# Side chains at the interface of a ZapC minibinder

A phenylalanine flanked by glutamate and leucine sits on a strand of the cell division protein ZapC from Shewanella frigidimarina. This stretch of the target offers a binder both an aromatic surface and a backbone edge to pair with.

Target sequence: MLLMPNKDWHWEYNETCKQLSISLGSEMEFLTPYKTKLLIPDALTATEFNLEHAKFYIKMLETLPKVLHISDAGIVQTALNATAAHFLLQSQMPKSWFFDVSDECVYCEVGKLFQLNCGYSKVLALVVDNGLQAATVMILSQYCQLSDSKSLVQFDTIKVMHNRLHPLRKARQVVAA

Starting minibinder, 85 residues: SDDAISDKDDFDFGAMLELMFKRDGQVAYVTAEQITKDSSNPIFRIRVYNPKGEEVDVVEIETNSFLLAFAVILRRVAEYFERNR

Structure prediction before any mutation:
């Protein structure tokens, strides 16, 4: 059974850890990895976990298990962090130059998985925000070397133009309708 | 190639939940780290830390059930808080 939202949930800024958290009741917080400089100003204070946040989270819980065969704990972690990334992180400039252009057109939408290719590695990424020509993706692979001096770790976000998204064969073969 | 995106071959997700608990002025941090690559039979290592970041409890549990893992976490945290009242 997956963790479901209730009216006691709210966002908190955890002063000890200097990162965004989700209060899941009076005694428990889930710690996101998103630190102060990544957060919108409203996230630096206690903020409501509102109906839009809950709908997004529940949608993630419903869709991720269909395309990502990991533990229930991993699904919950991914869904909570994706919700934080969608609503509470500052907008980024695209940084597409780290990634190879895809020869294939993709249908990009929030909640879809794609591959990114950055010279040395292929990484799995989840779309957490989608714009007209670019998407913000959350890295699901443990590590991604971008350059000699720059890297991404799991749950880091990066914005890229849609033409950097490579289709996943596994994701496309889930259901033929 | 195969169609399933799983942690068996090319993808190591390595789930690690990070939680903070508080009760009556006490604080504990918990990590639940998946220590096996195979998410079909995951083993989680649950560690409890005091506010200084020192490990005060550890247990390993084999489960794919979030509710079972979570119940173990809650019990270990409650035991820690009772020991330190």
């Amino acid at each position: 059974m997956l963790l479901m939202p209730n009216k006691d949930w709210h966002w908190e800024y955890n002063e000890t850890c200097k990162q965004l958290s989700i209060s899941l009741g009076s005694e428990m917080e889930f710690l996101t990895p998103y630190k102060t400089k990544l957060l919108i100003p409203d996230a630096l204070t206690a903020t409501e976990f509102n109906l839009e946040h809950a709908k997004f989270y529940i949608k993630m819980l419903e869709t991720l298990p269909k395309v990502l065969h990991i533990s229930d704990a991993g699904i919950v972690q991914t869904a909570l962090n994706a919700t934080a990334a969608h609503f509470l992180l500052q907008s980024q400039m695209p940084k597409s130059w780290f990634f190879d252009v895809s020869d294939e057109c993709v249908y990009c939408e929030v909640g879809k998985l794609f591959q990114l290719n950055c010279g040395y590695s292929k990484v799995l990424a989840l779309v957490v925000d989608n714009g007209l020509q670019a998407a913000t993706v959350m890295i699901l692979s443990q590590y991604c070397q971008l350059s000699d001096s720059k890297s991404l770790v799991q749950f880091d976000t990066i914005k890229v133009m849609h033409n950097r998204l490579h289709p996943l064969r596994k994701a496309r073969q889930v259901v033929a309708a | 190639s195969d169609d399933a995106i799983s942690d068996k071959d090319d993808f190591d997700f390595g789930a690690m939940l990070e939680l903070m608990f508080k009760r009556d002025g006490q604080v504990a941090y918990v990590t639940a780290e998946q220590i096996t690559k195979d998410s079909s039979n995951p083993i989680f290592r649950i560690r409890v830390y005091n506010p200084k970041g020192e490990e005060v409890d550890v247990v390993e549990i084999e489960t794919n059930s979030f509710l079972l893992a979570f119940a173990v976490i809650l019990r270990r945290v409650a035991e820690y808080f009772e020991r330190n009242r």

That phenylalanine is ZapC's F30. The binder's first strand runs beside it, making backbone hydrogen bonds to target E27, E29 and L31. The binder's N-terminal loop reaches target L124 and L140, and its helix meets target A73 and V76.

All structures here are computed rather than measured, as is every verdict on whether binding rises, falls or holds. Each step makes one mutation in the template, the best design so far.

## Step 1: F11->Y

In the binder's N-terminal loop, F11->Y leaves computed binding about the same and is not kept. The phenylalanine rests on target L124 and L140. Tyrosine keeps L124, trades L140 for target Q115, K122 and V123, and hydrogen-bonds to Q115. Polar contacts lost elsewhere may offset these gains.

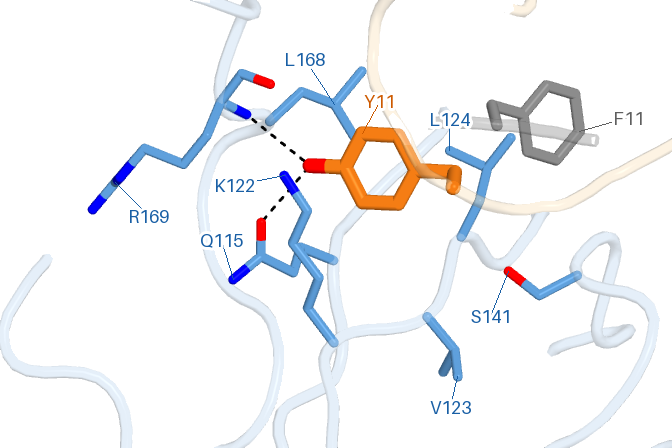
F11->Y near target Q115, K122 and L124, with the old side chain gray, the new one orange and target residues blue. Only one of the repeated predictions is pictured each time, with dashes for its possible hydrogen bonds; the text counts only contacts that most of the models share.

## Step 2: D3->I

Near the binder's N-terminus, D3->I scores below the template and is dropped. Aspartate only grazes target K170 and A171, whereas isoleucine lies against target R169 and K170. These basic neighbors may prefer an acid to a hydrocarbon.

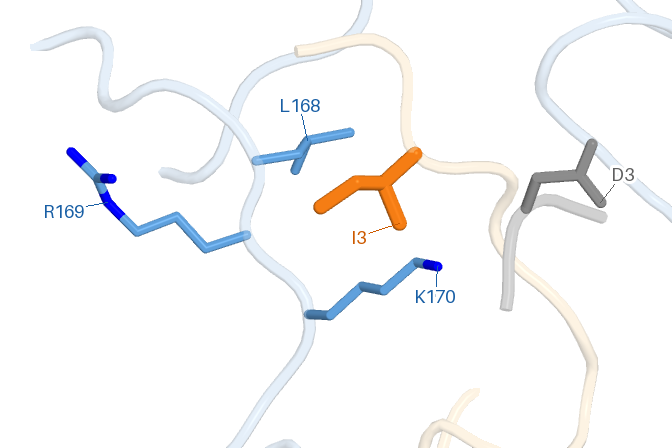
D3->I beside target R169 and K170, with the old binder laid onto the new pose.

## Step 3: M20->N

M20->N, in the binder's first strand, scores level with the template, which stands. Both residues touch target E29 and pair with its backbone, an interaction that needs no particular side chain.

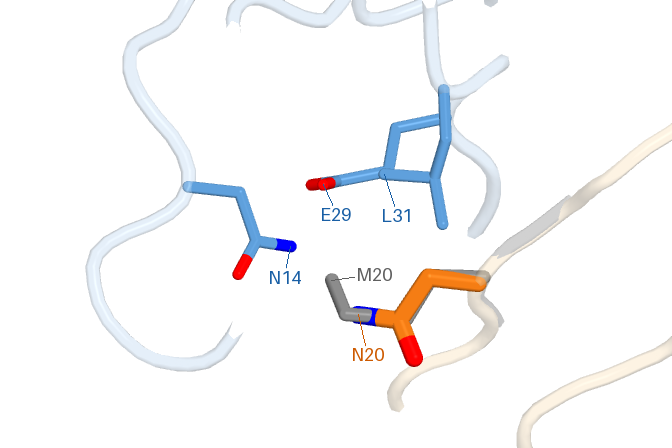
M20->N with target N14, E29 and L31.

## Step 4: D12->S

Computed binding goes down with the loop mutation D12->S, so aspartate stays. Marginal contact with target Q142 becomes a backbone hydrogen bond, but binder F13 loses its bonds to target Q142 and Q154. Those also vanish without penalty in step 1, so the cause is unclear.

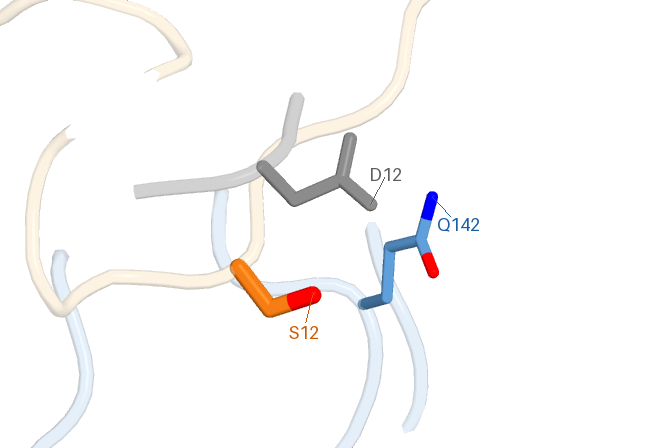
D12->S next to target Q142.

## Step 5: A4->E

A4->E, in the same loop, is predicted to impair binding and is set aside. Alanine sits against target H69, while glutamate meets target K170 instead. Binder I5 loses its backbone pairing with H69, suggesting that the longer, charged side chain displaces the loop.

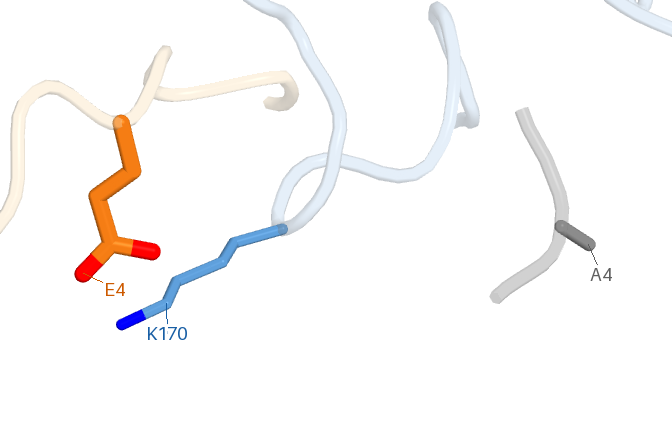
A4->E and target K170, with the old binder overlaid on the new pose.

## Step 6: S39->D

S39->D, in a later binder loop, scores far below the template and is discarded. Serine nestles against target I70, but aspartate hydrogen-bonds to target H69 instead. A carboxylate is costly to strip of water and may be unable to settle by the nonpolar isoleucine.

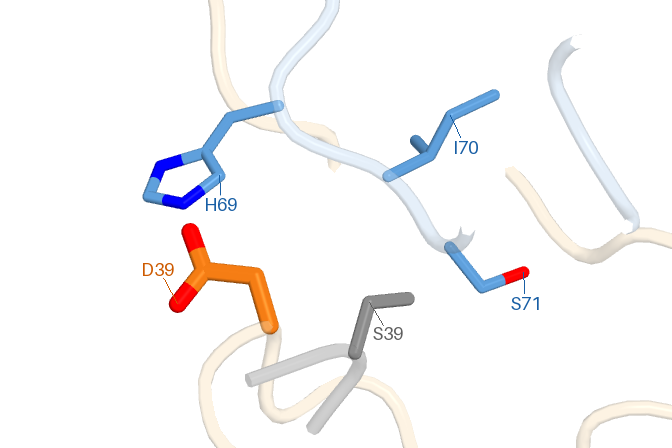
S39->D alongside target H69, I70 and S71.

## Step 7: L19->F

In the binder's first strand, L19->F is predicted to improve binding and joins the template. Both side chains lean on target F30. The partner is unchanged, so the gain plausibly reflects a better fit, with a broad aromatic ring covering more nonpolar surface than leucine can.

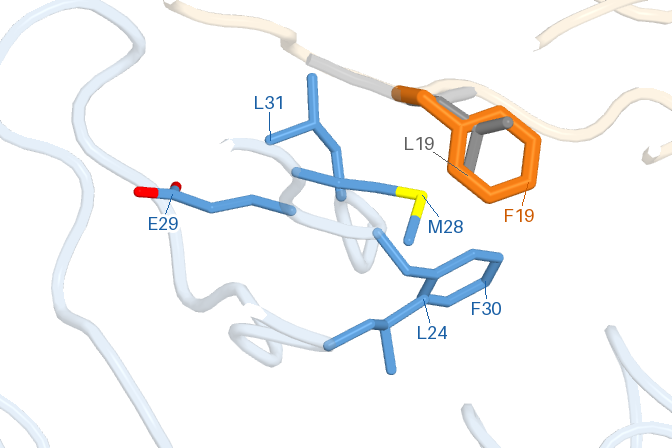
L19->F among target L24, M28 and F30.

## Step 8: F21->Y

Further along that strand, F21->Y makes little difference to computed binding, and phenylalanine remains. Either ring contacts target M28, so the added hydroxyl appears to contribute little.

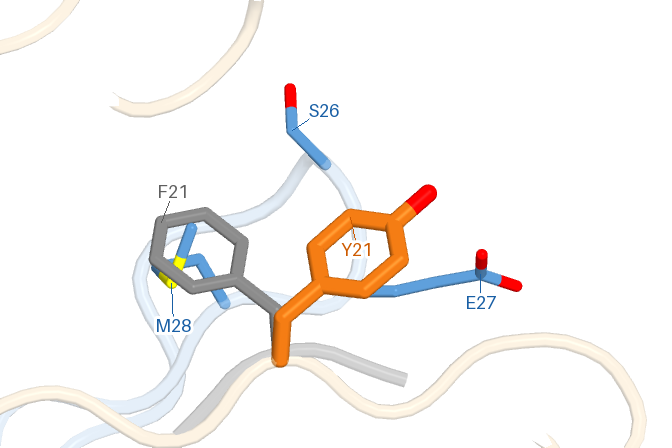
F21->Y near target S26, E27 and M28.

## Step 9: F66->E

Computed binding goes down sharply with F66->E in the binder's helix, and the mutation is rejected. Phenylalanine covers target L3, D72, A73 and V76, while the glutamate variant cannot be placed reliably. Losing the ring and bringing a negative charge to a mostly nonpolar patch beside D72 probably both hurt.

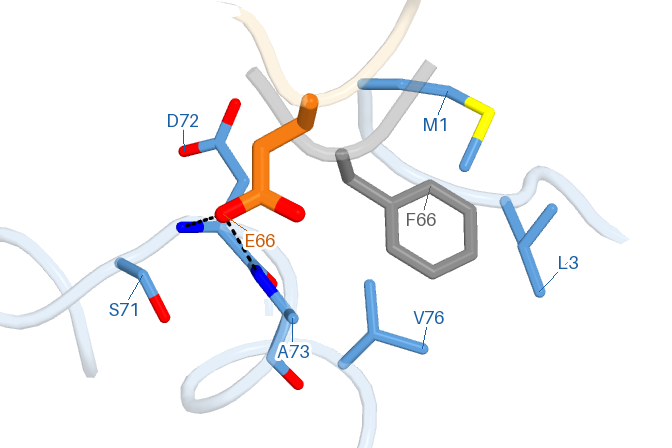
F66->E with target L3, D72, A73 and V76.

## Step 10: R23->K

R23->K, in the first strand, roughly ties with the template and is not adopted. Lysine still touches target E27 but lacks arginine's salt bridge to it. That bridge seems dispensable, as is common where water competes for the charges.

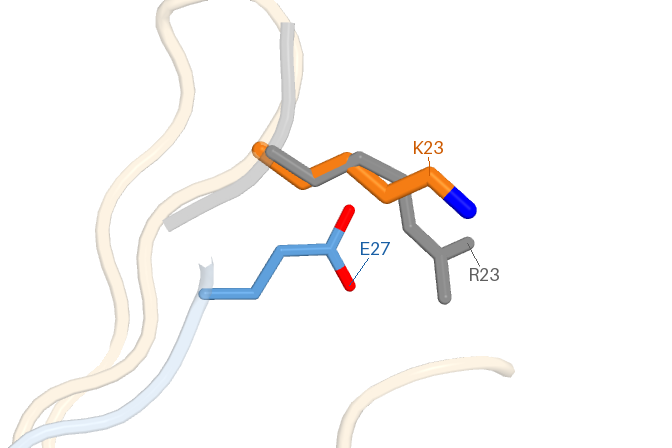
R23->K beside target E27.

## Step 11: F13->L

With F13->L in the N-terminal loop, computed binding goes up, giving a new template. Phenylalanine contacts target I70, G74 and F155. Leucine instead settles on target L124 and L140, while binder F11 leaves L140 and gains target Q115. The smaller side chain may let the loop fit this hydrophobic patch more comfortably.

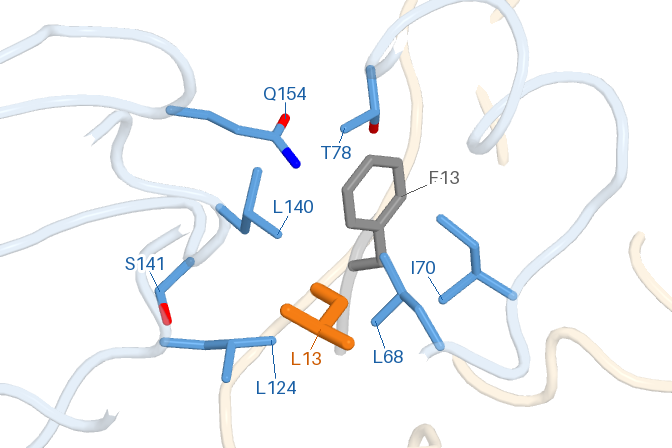
F13->L amid target I70, L124, L140 and Q154.

## Step 12: P42->H

The loop mutation P42->H is predicted to impair binding severely, so proline stays. Histidine presses on target S71, which proline only brushes, but binder S39 loses contact with target I70. Added bulk or the loss of proline's rigidity may distort the loop.

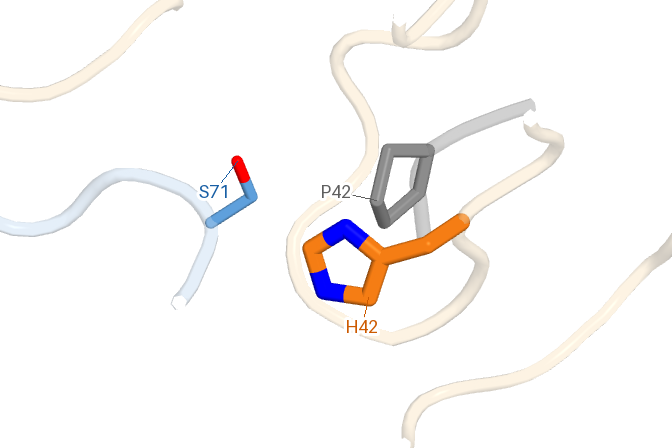
P42->H next to target S71.

## Step 13: L67->Y

Predicted binding holds steady with L67->Y in the binder's helix, and the template is unchanged. Leucine lies against target M1, whereas tyrosine hardly reaches it, suggesting that this contact matters little.

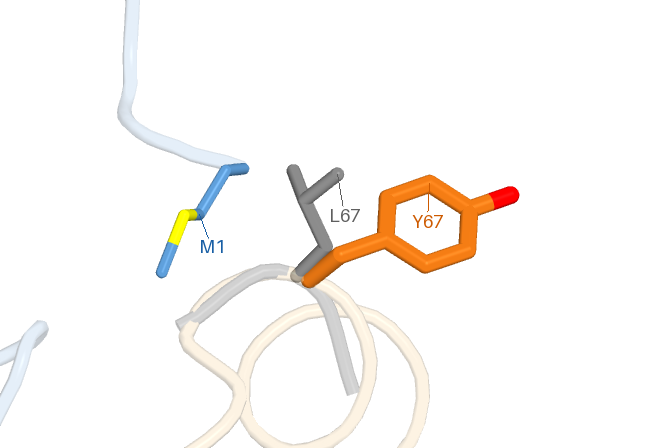
L67->Y near target M1.

## Step 14: A15->T

A15->T, early in the first strand, scores slightly above the template and is carried forward. Alanine skims target S71, G74 and Q77, while threonine makes fuller contact with A73 and G74 on the target's helix. Its branched side chain suits a strand and may fill a small gap.

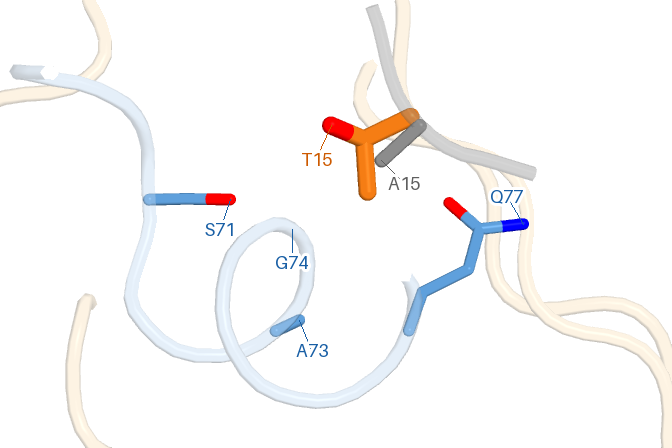
A15->T facing target S71, A73, G74 and Q77.

## Step 15: S39->A

The loop mutation S39->A scores on a par with the template, which keeps serine. Serine here touches target I70 and S71, and alanine retains I70. Read with step 6, on an earlier template, this suggests that being small and uncharged matters more than having a hydroxyl.

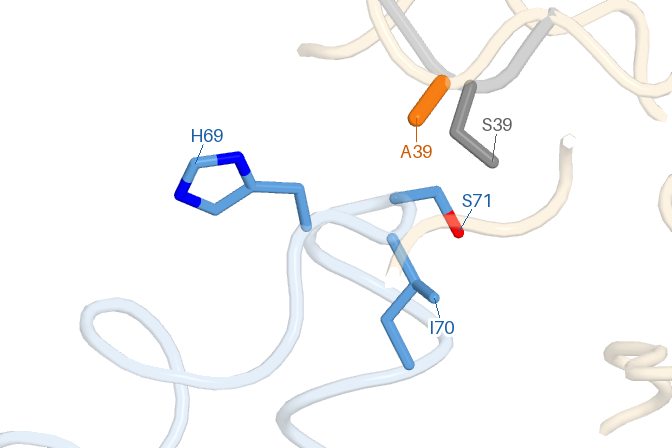
S39->A alongside target H69, I70 and S71.

## Step 16: D12->S

On the current template, D12->S leaves computed binding essentially unchanged and is not retained. Aspartate now meets target Q142 through both backbone and side chain, and serine preserves the backbone bond. The same mutation scores below the template of step 4, so its effect seems to depend on context, perhaps the neighboring binder L13.

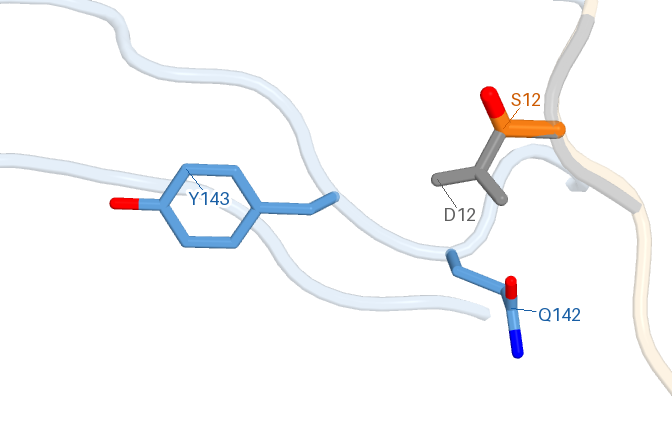
D12->S with target Q142 and Y143.

## The resulting design

The best design of the series combines L19->F, F13->L and A15->T. It scores far above the start, and its interface is predicted with confidence.

Final sequence: SDDAISDKDDFDLGTMLEFMFKRDGQVAYVTAEQITKDSSNPIFRIRVYNPKGEEVDVVEIETNSFLLAFAVILRRVAEYFERNR

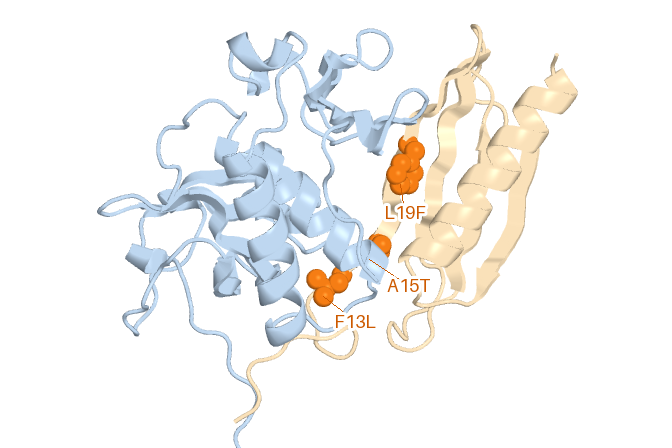
The final complex, with ZapC pale blue, the binder pale orange and the side chains from F13->L, A15->T and L19->F as orange spheres.

## What ZapC wants from a binder

The predictions favor a binder strand paired with ZapC's edge through the backbones of binder E18, M20 and K22, with nonpolar packing around it. They prefer phenylalanine to leucine at binder position 19, against target F30 and M28, but leucine to phenylalanine at 13, against target L124 and L140. Threonine at 15 adds a little. They also favor keeping binder F66 over target L3, A73 and V76, a small neutral residue at 39 and proline at 42.

Binder positions 11, 20, 21, 23 and 67 each tolerate the one substitution tried, while aspartate is the safer choice at 12. The largest predicted losses come from an acid at 39 or 66 and histidine at 42. Isoleucine at 3 and glutamate at 4 also lower computed binding and are best avoided.